# A minibinder against the Getseptimavirus head-to-tail connector protein

The starting design is a helical minibinder of 70 residues that rests its first and third helices against the head-to-tail connector protein of Getseptimavirus.

Target sequence: MYEVIVRPNADDLIRGMQDNVIRTVETYREAYAAVVDYAKNTYMELNPGYNRTVGNETYRVFTLDCGFNGAIKVRTV

Starting binder sequence: NSEEEYLVAMEEIEDIIKKIVLEWLKDGGKSKTKKELIDEFEGIAAKEHPKNFDEHMKLFRKIIDKLFAQ

This is the structural model for those sequences.
């Protein structure tokens, strides 16, 4: 199972918005399709992504983000 | 490579900023002044990611300025 997660931009952060799970899917292929679809609908530029570990969880982060411009992540659940 | 290292450090910094801002908002903004928030972040940024400290401080000040302007 995979969760597709959106991290808020700066304006949403200062309003108290947290990360939001927008899709839960069975396969990574479905998760990546959701990432692509979300980026297209919100006019975000994707990059190849990089992995990051927080505690015992690993995320793949797909956005060019230098300054709370919003991030799209995928994690295994 | 140095680009991957930069992006990982930036992601970690953004997680720290998020934590500080959300905790401050949870208390209704009564727990710390603007200066106290900046000093707290400065200590963390200098210790954990000194290589890009100036850029990280610039990002945090941008967020804090927005927070206190609303």
């Amino acid at each position: 199972m995979y969760e597709v997660i959106v991290r808020p931009n700066a304006d949403d952060l200062i309003r108290g918005m947290q990360d939001n799970v927008i899709r839960t899917v069975e396969t990574y292929r479905e998760a990546y399709a959701a990432v692509v679809d979300y980026a297209k609908n919100t006019y975000m530029e994707l990059n190849p992504g990089y992995n990051r570990t927080v505690g015992n969880e690993t995320y793949r982060v797909f956005t060019l983000d230098c300054g709370f411009n919003g991030a799209i992540k995928v994690r295994t659940v | 490579n140095s680009e991957e290292e930069y992006l990982v450090a930036m992601e970690e910094i953004e997680d720290i900023i998020k934590k500080i801002v959300l905790e401050w908002l949870k208390d209704g903004g009564k727990s710390k002044t603007k200066k106290e928030l900046i000093d707290e972040f400065e200590g963390i940024a200098a210790k954990e990611h000194p290589k890009n400290f100036d850029e990280h401080m610039k990002l945090f000040r941008k967020i804090i300025d927005k927070l206190f302007a609303q």

Early in helix 1, acidic side chains face the target's basic R7, R52 and K73, next to its Y50. The rest of that helix joins helix 3 in covering a nonpolar patch formed by target A10, L13, I14 and F68. All structures and effects described here come from computation, not experiment.

Each design alters the parent, meaning the best design so far, and is compared with it.

## Helix 1 and its neighbors

Variant D15E/L59V, judged against the target, shows a predicted loss in affinity. In the parent, binder D15 forms salt bridges with target R7 and R52, while binder L59 packs on target G67 and F68. The variant cannot be placed with confidence. A longer acid may misalign the bridges, or a shorter valine may leave a gap, but the two effects cannot be separated.

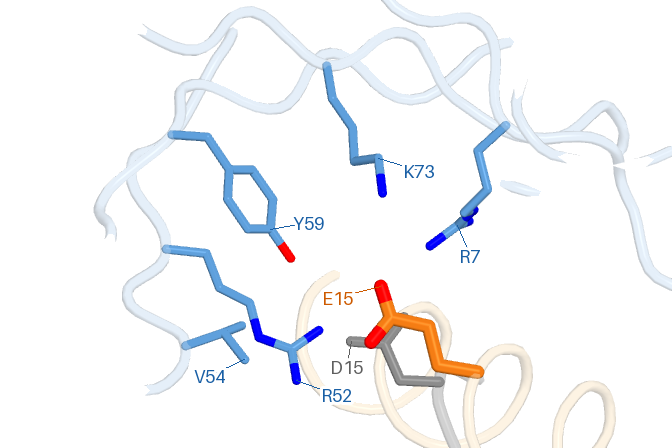
D15E near target R7, R52 and K73, with the old side chain gray, the new one orange and target residues blue. Throughout, dashed lines are the polar contacts of just the one model drawn; the text goes by what most predictions agree on, which may be fewer bonds.

Applied to this binder, L7I is predicted to be strongly detrimental. Binder L7 lies against target Y50, and with isoleucine no reliable pose emerges. Isoleucine branches closer to the backbone, so it may fit the ring less well despite being equally nonpolar.

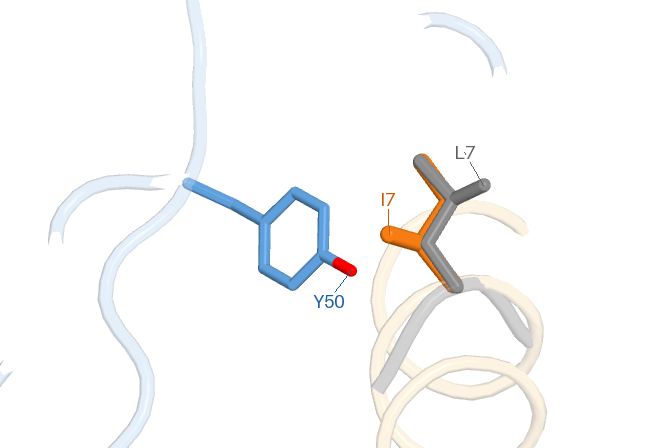
L7I beside target Y50, with the variant laid onto the parent's pose.

For K18T/L25Y, predicted binding deteriorates sharply. Binder K18 packs on target L13 and pairs with target D19, and binder L25 touches target I14. The new arrangement is uncertain: threonine may be too short to reach D19, or tyrosine too bulky beside I14.

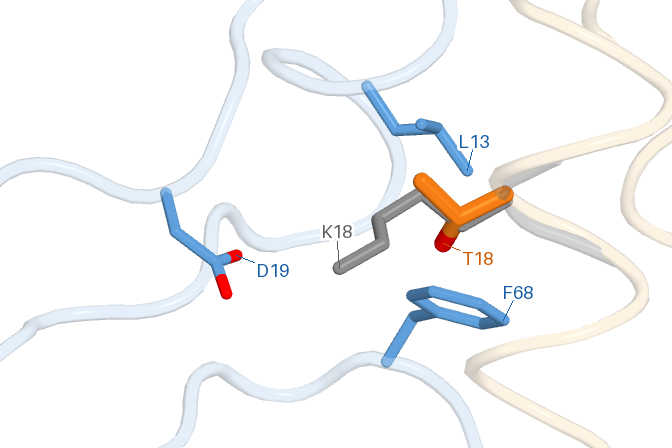
K18T near target L13, D19 and F68, overlaid on the parent's pose.

## Binder position 11 and nearby helix 1

Variant E11W brings a large predicted loss in affinity. Binder E11 forms salt bridges with target R7 and K73, hydrogen-bonds to Y50, and packs on Y50 and R52. Tryptophan yields no dependable complex, perhaps because its double ring crowds this polar site.

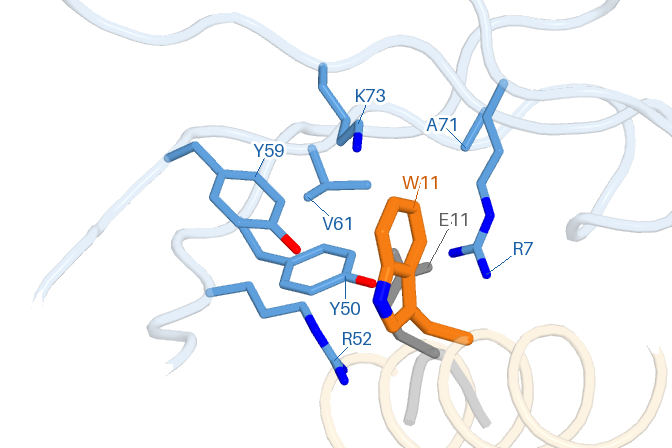
E11W among target R7, Y50, R52 and K73.

E11F is also predicted to be very harmful to binding, and its placement is unresolved. Phenylalanine is smaller than tryptophan but still rigid and bulky, and its ring cannot replace the hydrogen bond to target Y50.

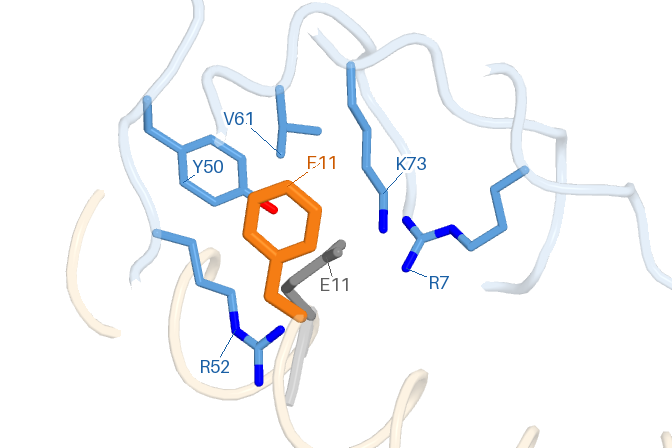
E11F near target R7, Y50, R52 and K73, superimposed on the parent's pose.

With Y6R, modelled binding falls far below the parent's, and no convincing pose is found. Binder Y6 has no steady contact with the target, so the contacts do not explain this result.

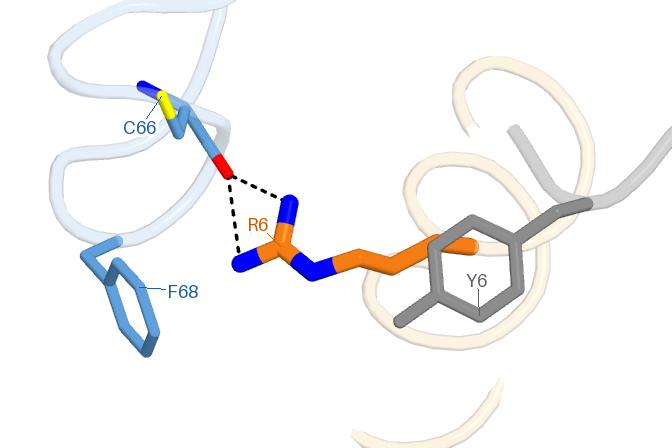
Y6R with target C66 and F68.

## Helix 3, the tail and the basic patch

Variant I63Y shows a large computed drop in affinity. Binder I63 fits against target A10 and F68. The variant has no well-defined position, and a plausible reading is that tyrosine is too large and polar for this spot.

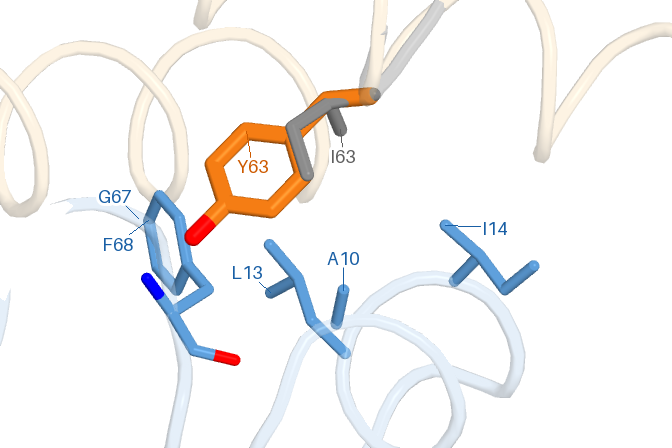
I63Y near target A10, L13, I14 and F68, laid onto the parent's pose.

Back on helix 1, E11K is predicted to hurt binding badly. It puts a long, positive side chain where glutamate paired with target R7 and K73. The model cannot settle on a complex, and both crowding and repulsion are likely reasons.

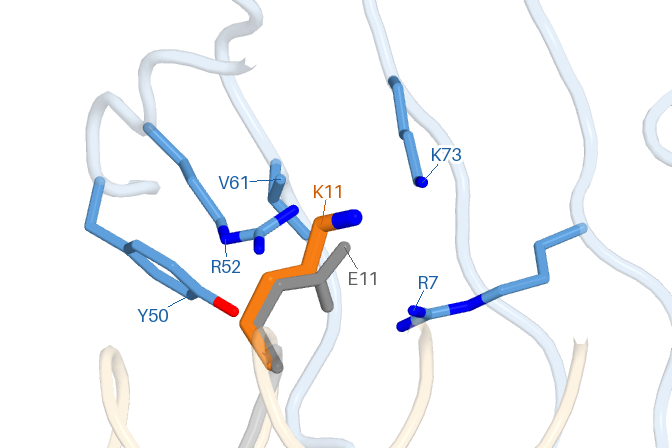
E11K facing target R7, R52 and K73, overlaid on the parent's pose.

For Q70V, predicted binding weakens greatly. Binder Q70, the last residue, packs on target I14 and hydrogen-bonds to its backbone. Valine's side chain cannot make that bond, which may be why the variant lacks a trustworthy pose.

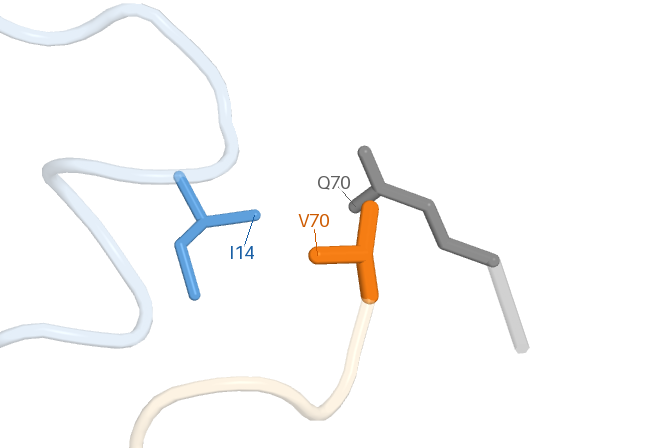
Q70V beside target I14.

Variant K62L gives a steep loss in predicted affinity and no clear binding mode. Binder K62 only grazes target G67, too little contact to account for the change. The parent is still the starting design.

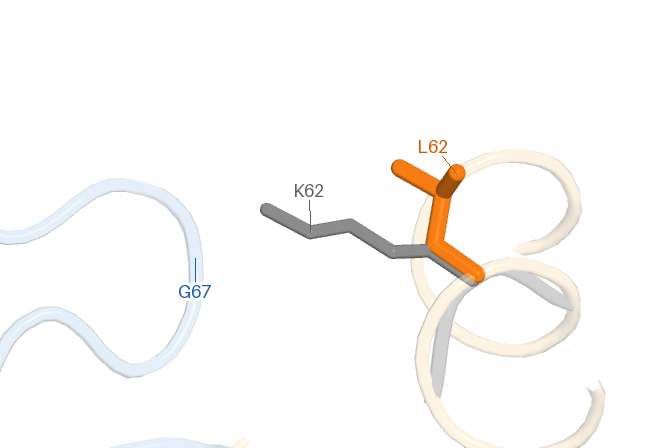
K62L near target G67, superimposed on the parent's pose.

## The middle of helix 1, around target R7 and F68

K18Q is predicted to be strongly beneficial for binding. Binder K18 packed on target L13 and formed a salt bridge with D19. Glutamine keeps the L13 contact, hydrogen-bonds to both R7 and D19, and also touches F68. Elsewhere, binder E4 comes to rest on target Y50.

An amide can both donate and accept hydrogen bonds, so it probably suits a site between opposite charges better than lysine, which attracts D19 but repels R7. This design becomes the parent.

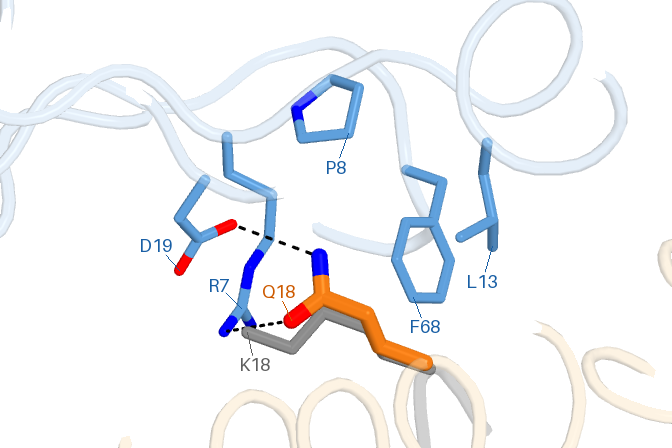
K18Q among target R7, L13, D19 and F68.

With E11S/E14W, predicted binding deteriorates relative to the new parent. Binder E11, which here pairs with target R52 and K73, gives way to a serine that hydrogen-bonds to R7 and Y50. Binder E14 had a salt bridge with target R7, packed on F68 and bonded to the backbone of G67 and F68. Tryptophan instead packs on R7, N9, A10 and F68 and bonds to the backbone of P8.

Binder L7 gains a contact with target N47, but binder Q18 loses R7 and F68, and binder E4 leaves Y50. The large ring may disturb the glutamine, though neither substitution is tested alone. Both are dropped.

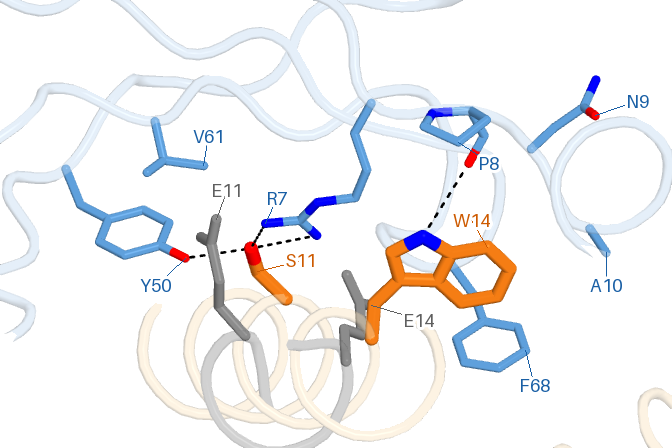
E11S/E14W with target R7, P8, N9, A10, Y50 and F68.

Variant E14F shows a predicted gain in affinity. Phenylalanine gives up glutamate's salt bridge and backbone bonds, and packs on target R7 and F68. Binder M10 now reaches F68 too. The charge pairs rearrange: binder D15 trades target R7 for K73, and binder E11 packs on R7 but loses its bridge to R52. Binder E4 loses touch with Y50.

An aromatic ring can lie against both an arginine and another ring, and that packing seems to outweigh the lost polar bonds. E14F is carried forward with K18Q.

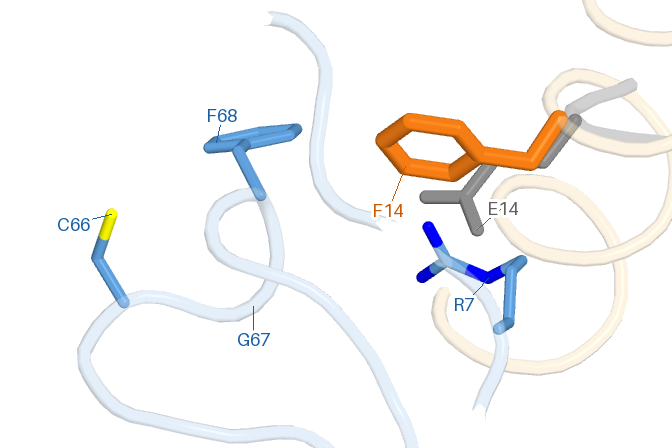
E14F with target R7, C66, G67 and F68.

Applied to this parent, E11S/F53L is predicted to be beneficial. Binder E11 packed on target R7 and R52 and formed a salt bridge with R7. Serine hydrogen-bonds to R7 and Y50 through its side chain, while its backbone bonds to R7 and to the backbone of G67. Binder L7 moves from target Y50 to N47 and C66, and binder M10 gains G67.

A small polar residue may let helix 1 sit closer, which would also fit the results for tryptophan, phenylalanine and lysine at position 11. Binder residue 53 has no steady target contact before or after, but it could act indirectly, so the gain belongs to the pair. Both are kept.

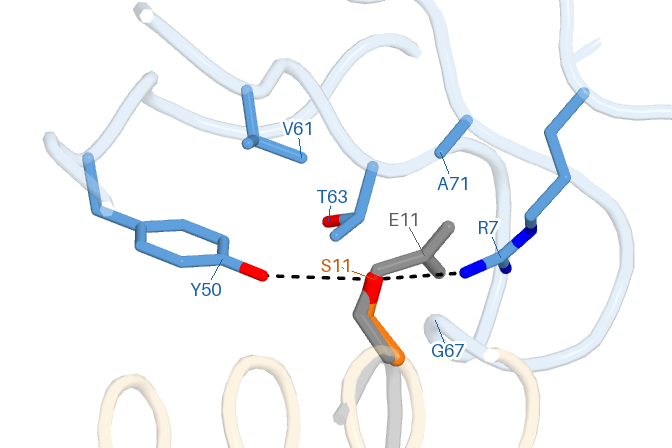
E11S among target R7, Y50, T63 and G67, with the old binder laid onto the new pose.

## Along helix 1, from target Y50 to D19

For V8L/L25T, computed binding deteriorates markedly. Binder V8 packs on target Y50, whereas binder L25 now only brushes L13, I14 and G16. The variant's placement is unreliable. Leucine may crowd Y50, or threonine may weaken the helix.

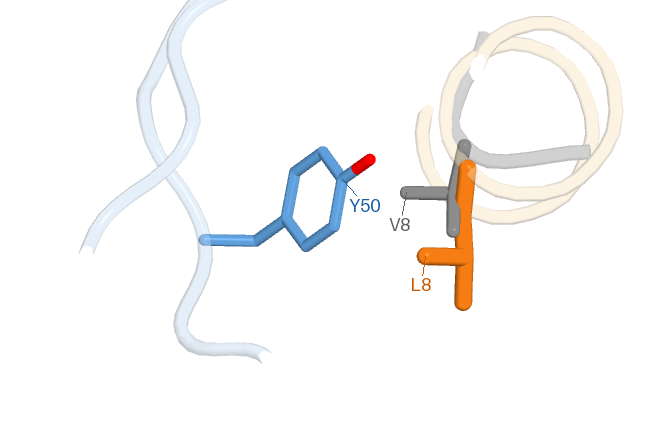
V8L beside target Y50.

Variant F14L/Q18E carries a large predicted loss in affinity, with no credible pose. In this parent, binder F14 spans target R7, N9, A10, L13 and F68, while binder Q18 packs on R7 and L13 and hydrogen-bonds to D19. Leucine lacks the flat ring, and glutamate may repel D19. Either could be responsible.

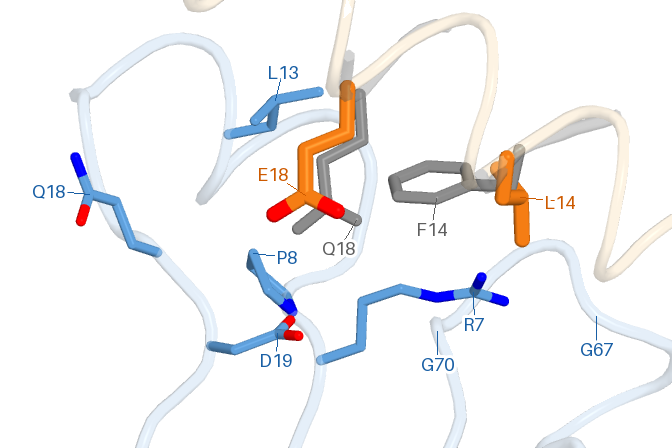
F14L/Q18E near target R7, P8, L13, D19 and G67.

Q18M is predicted to be severely detrimental and leaves the complex poorly defined. Methionine is about as long as glutamine and could still pack on target L13, but it cannot donate a hydrogen bond to D19. This suggests that the amide matters, not just the reach.

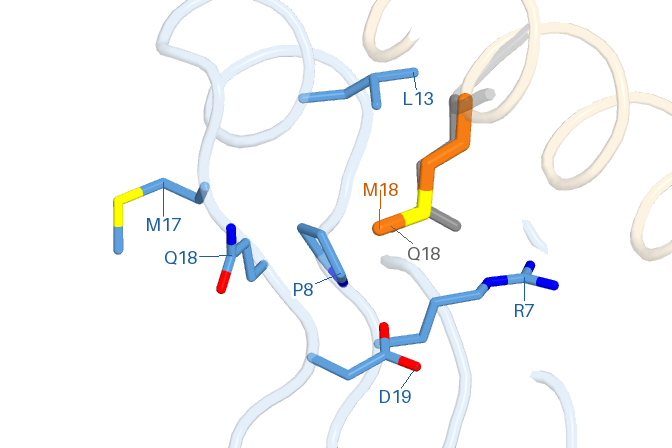
Q18M near target R7, L13, M17 and D19.

## What this target wants from a binder

The best design carries E11S/E14F/Q18 in place of the original E11, E14 and K18, together with F53L. It is predicted to bind far better than the start, and its interface is modelled with confidence.

Final binder sequence: NSEEEYLVAMSEIFDIIQKIVLEWLKDGGKSKTKKELIDEFEGIAAKEHPKNLDEHMKLFRKIIDKLFAQ

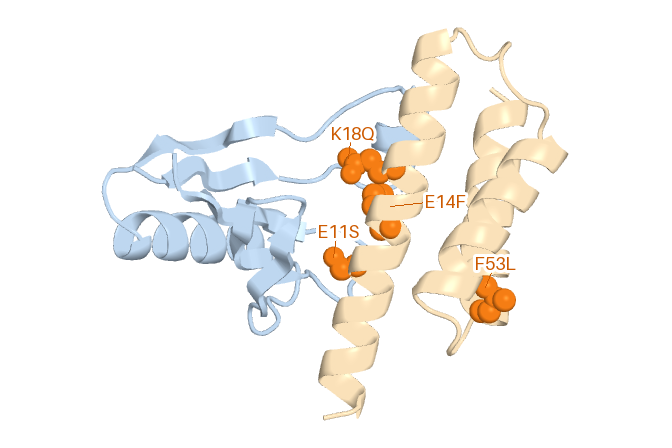
The final complex, with the target pale blue, the binder pale orange and side chains that differ from the start as orange spheres.

The predictions favor a helix 1 that surrounds target R7. Binder position 18 wants a neutral amide that reaches target D19, and position 14 a phenylalanine against target R7 and F68. A small hydrogen-bonding serine suits position 11, though its gain is seen only alongside F53L with F14 present. Binder D15 supplies the negative charge for target R7, R52 and K73.

Around this center, the models favor keeping nonpolar binder residues: L7 by target N47 and C66, V8 on Y50, V21 and L22 on L13, L67 on I14, and M10, I17, L59 and I63 around F68. Binder K66 pairs with target D11, and binder Q70 bonds to the backbone of I14.

They disfavor bulky or positive side chains at binder position 11, methionine at 18, isoleucine at 7, tyrosine at 63 and valine at 70. Even binder positions with little target contact, such as 6 and 62, should not be assumed free to change.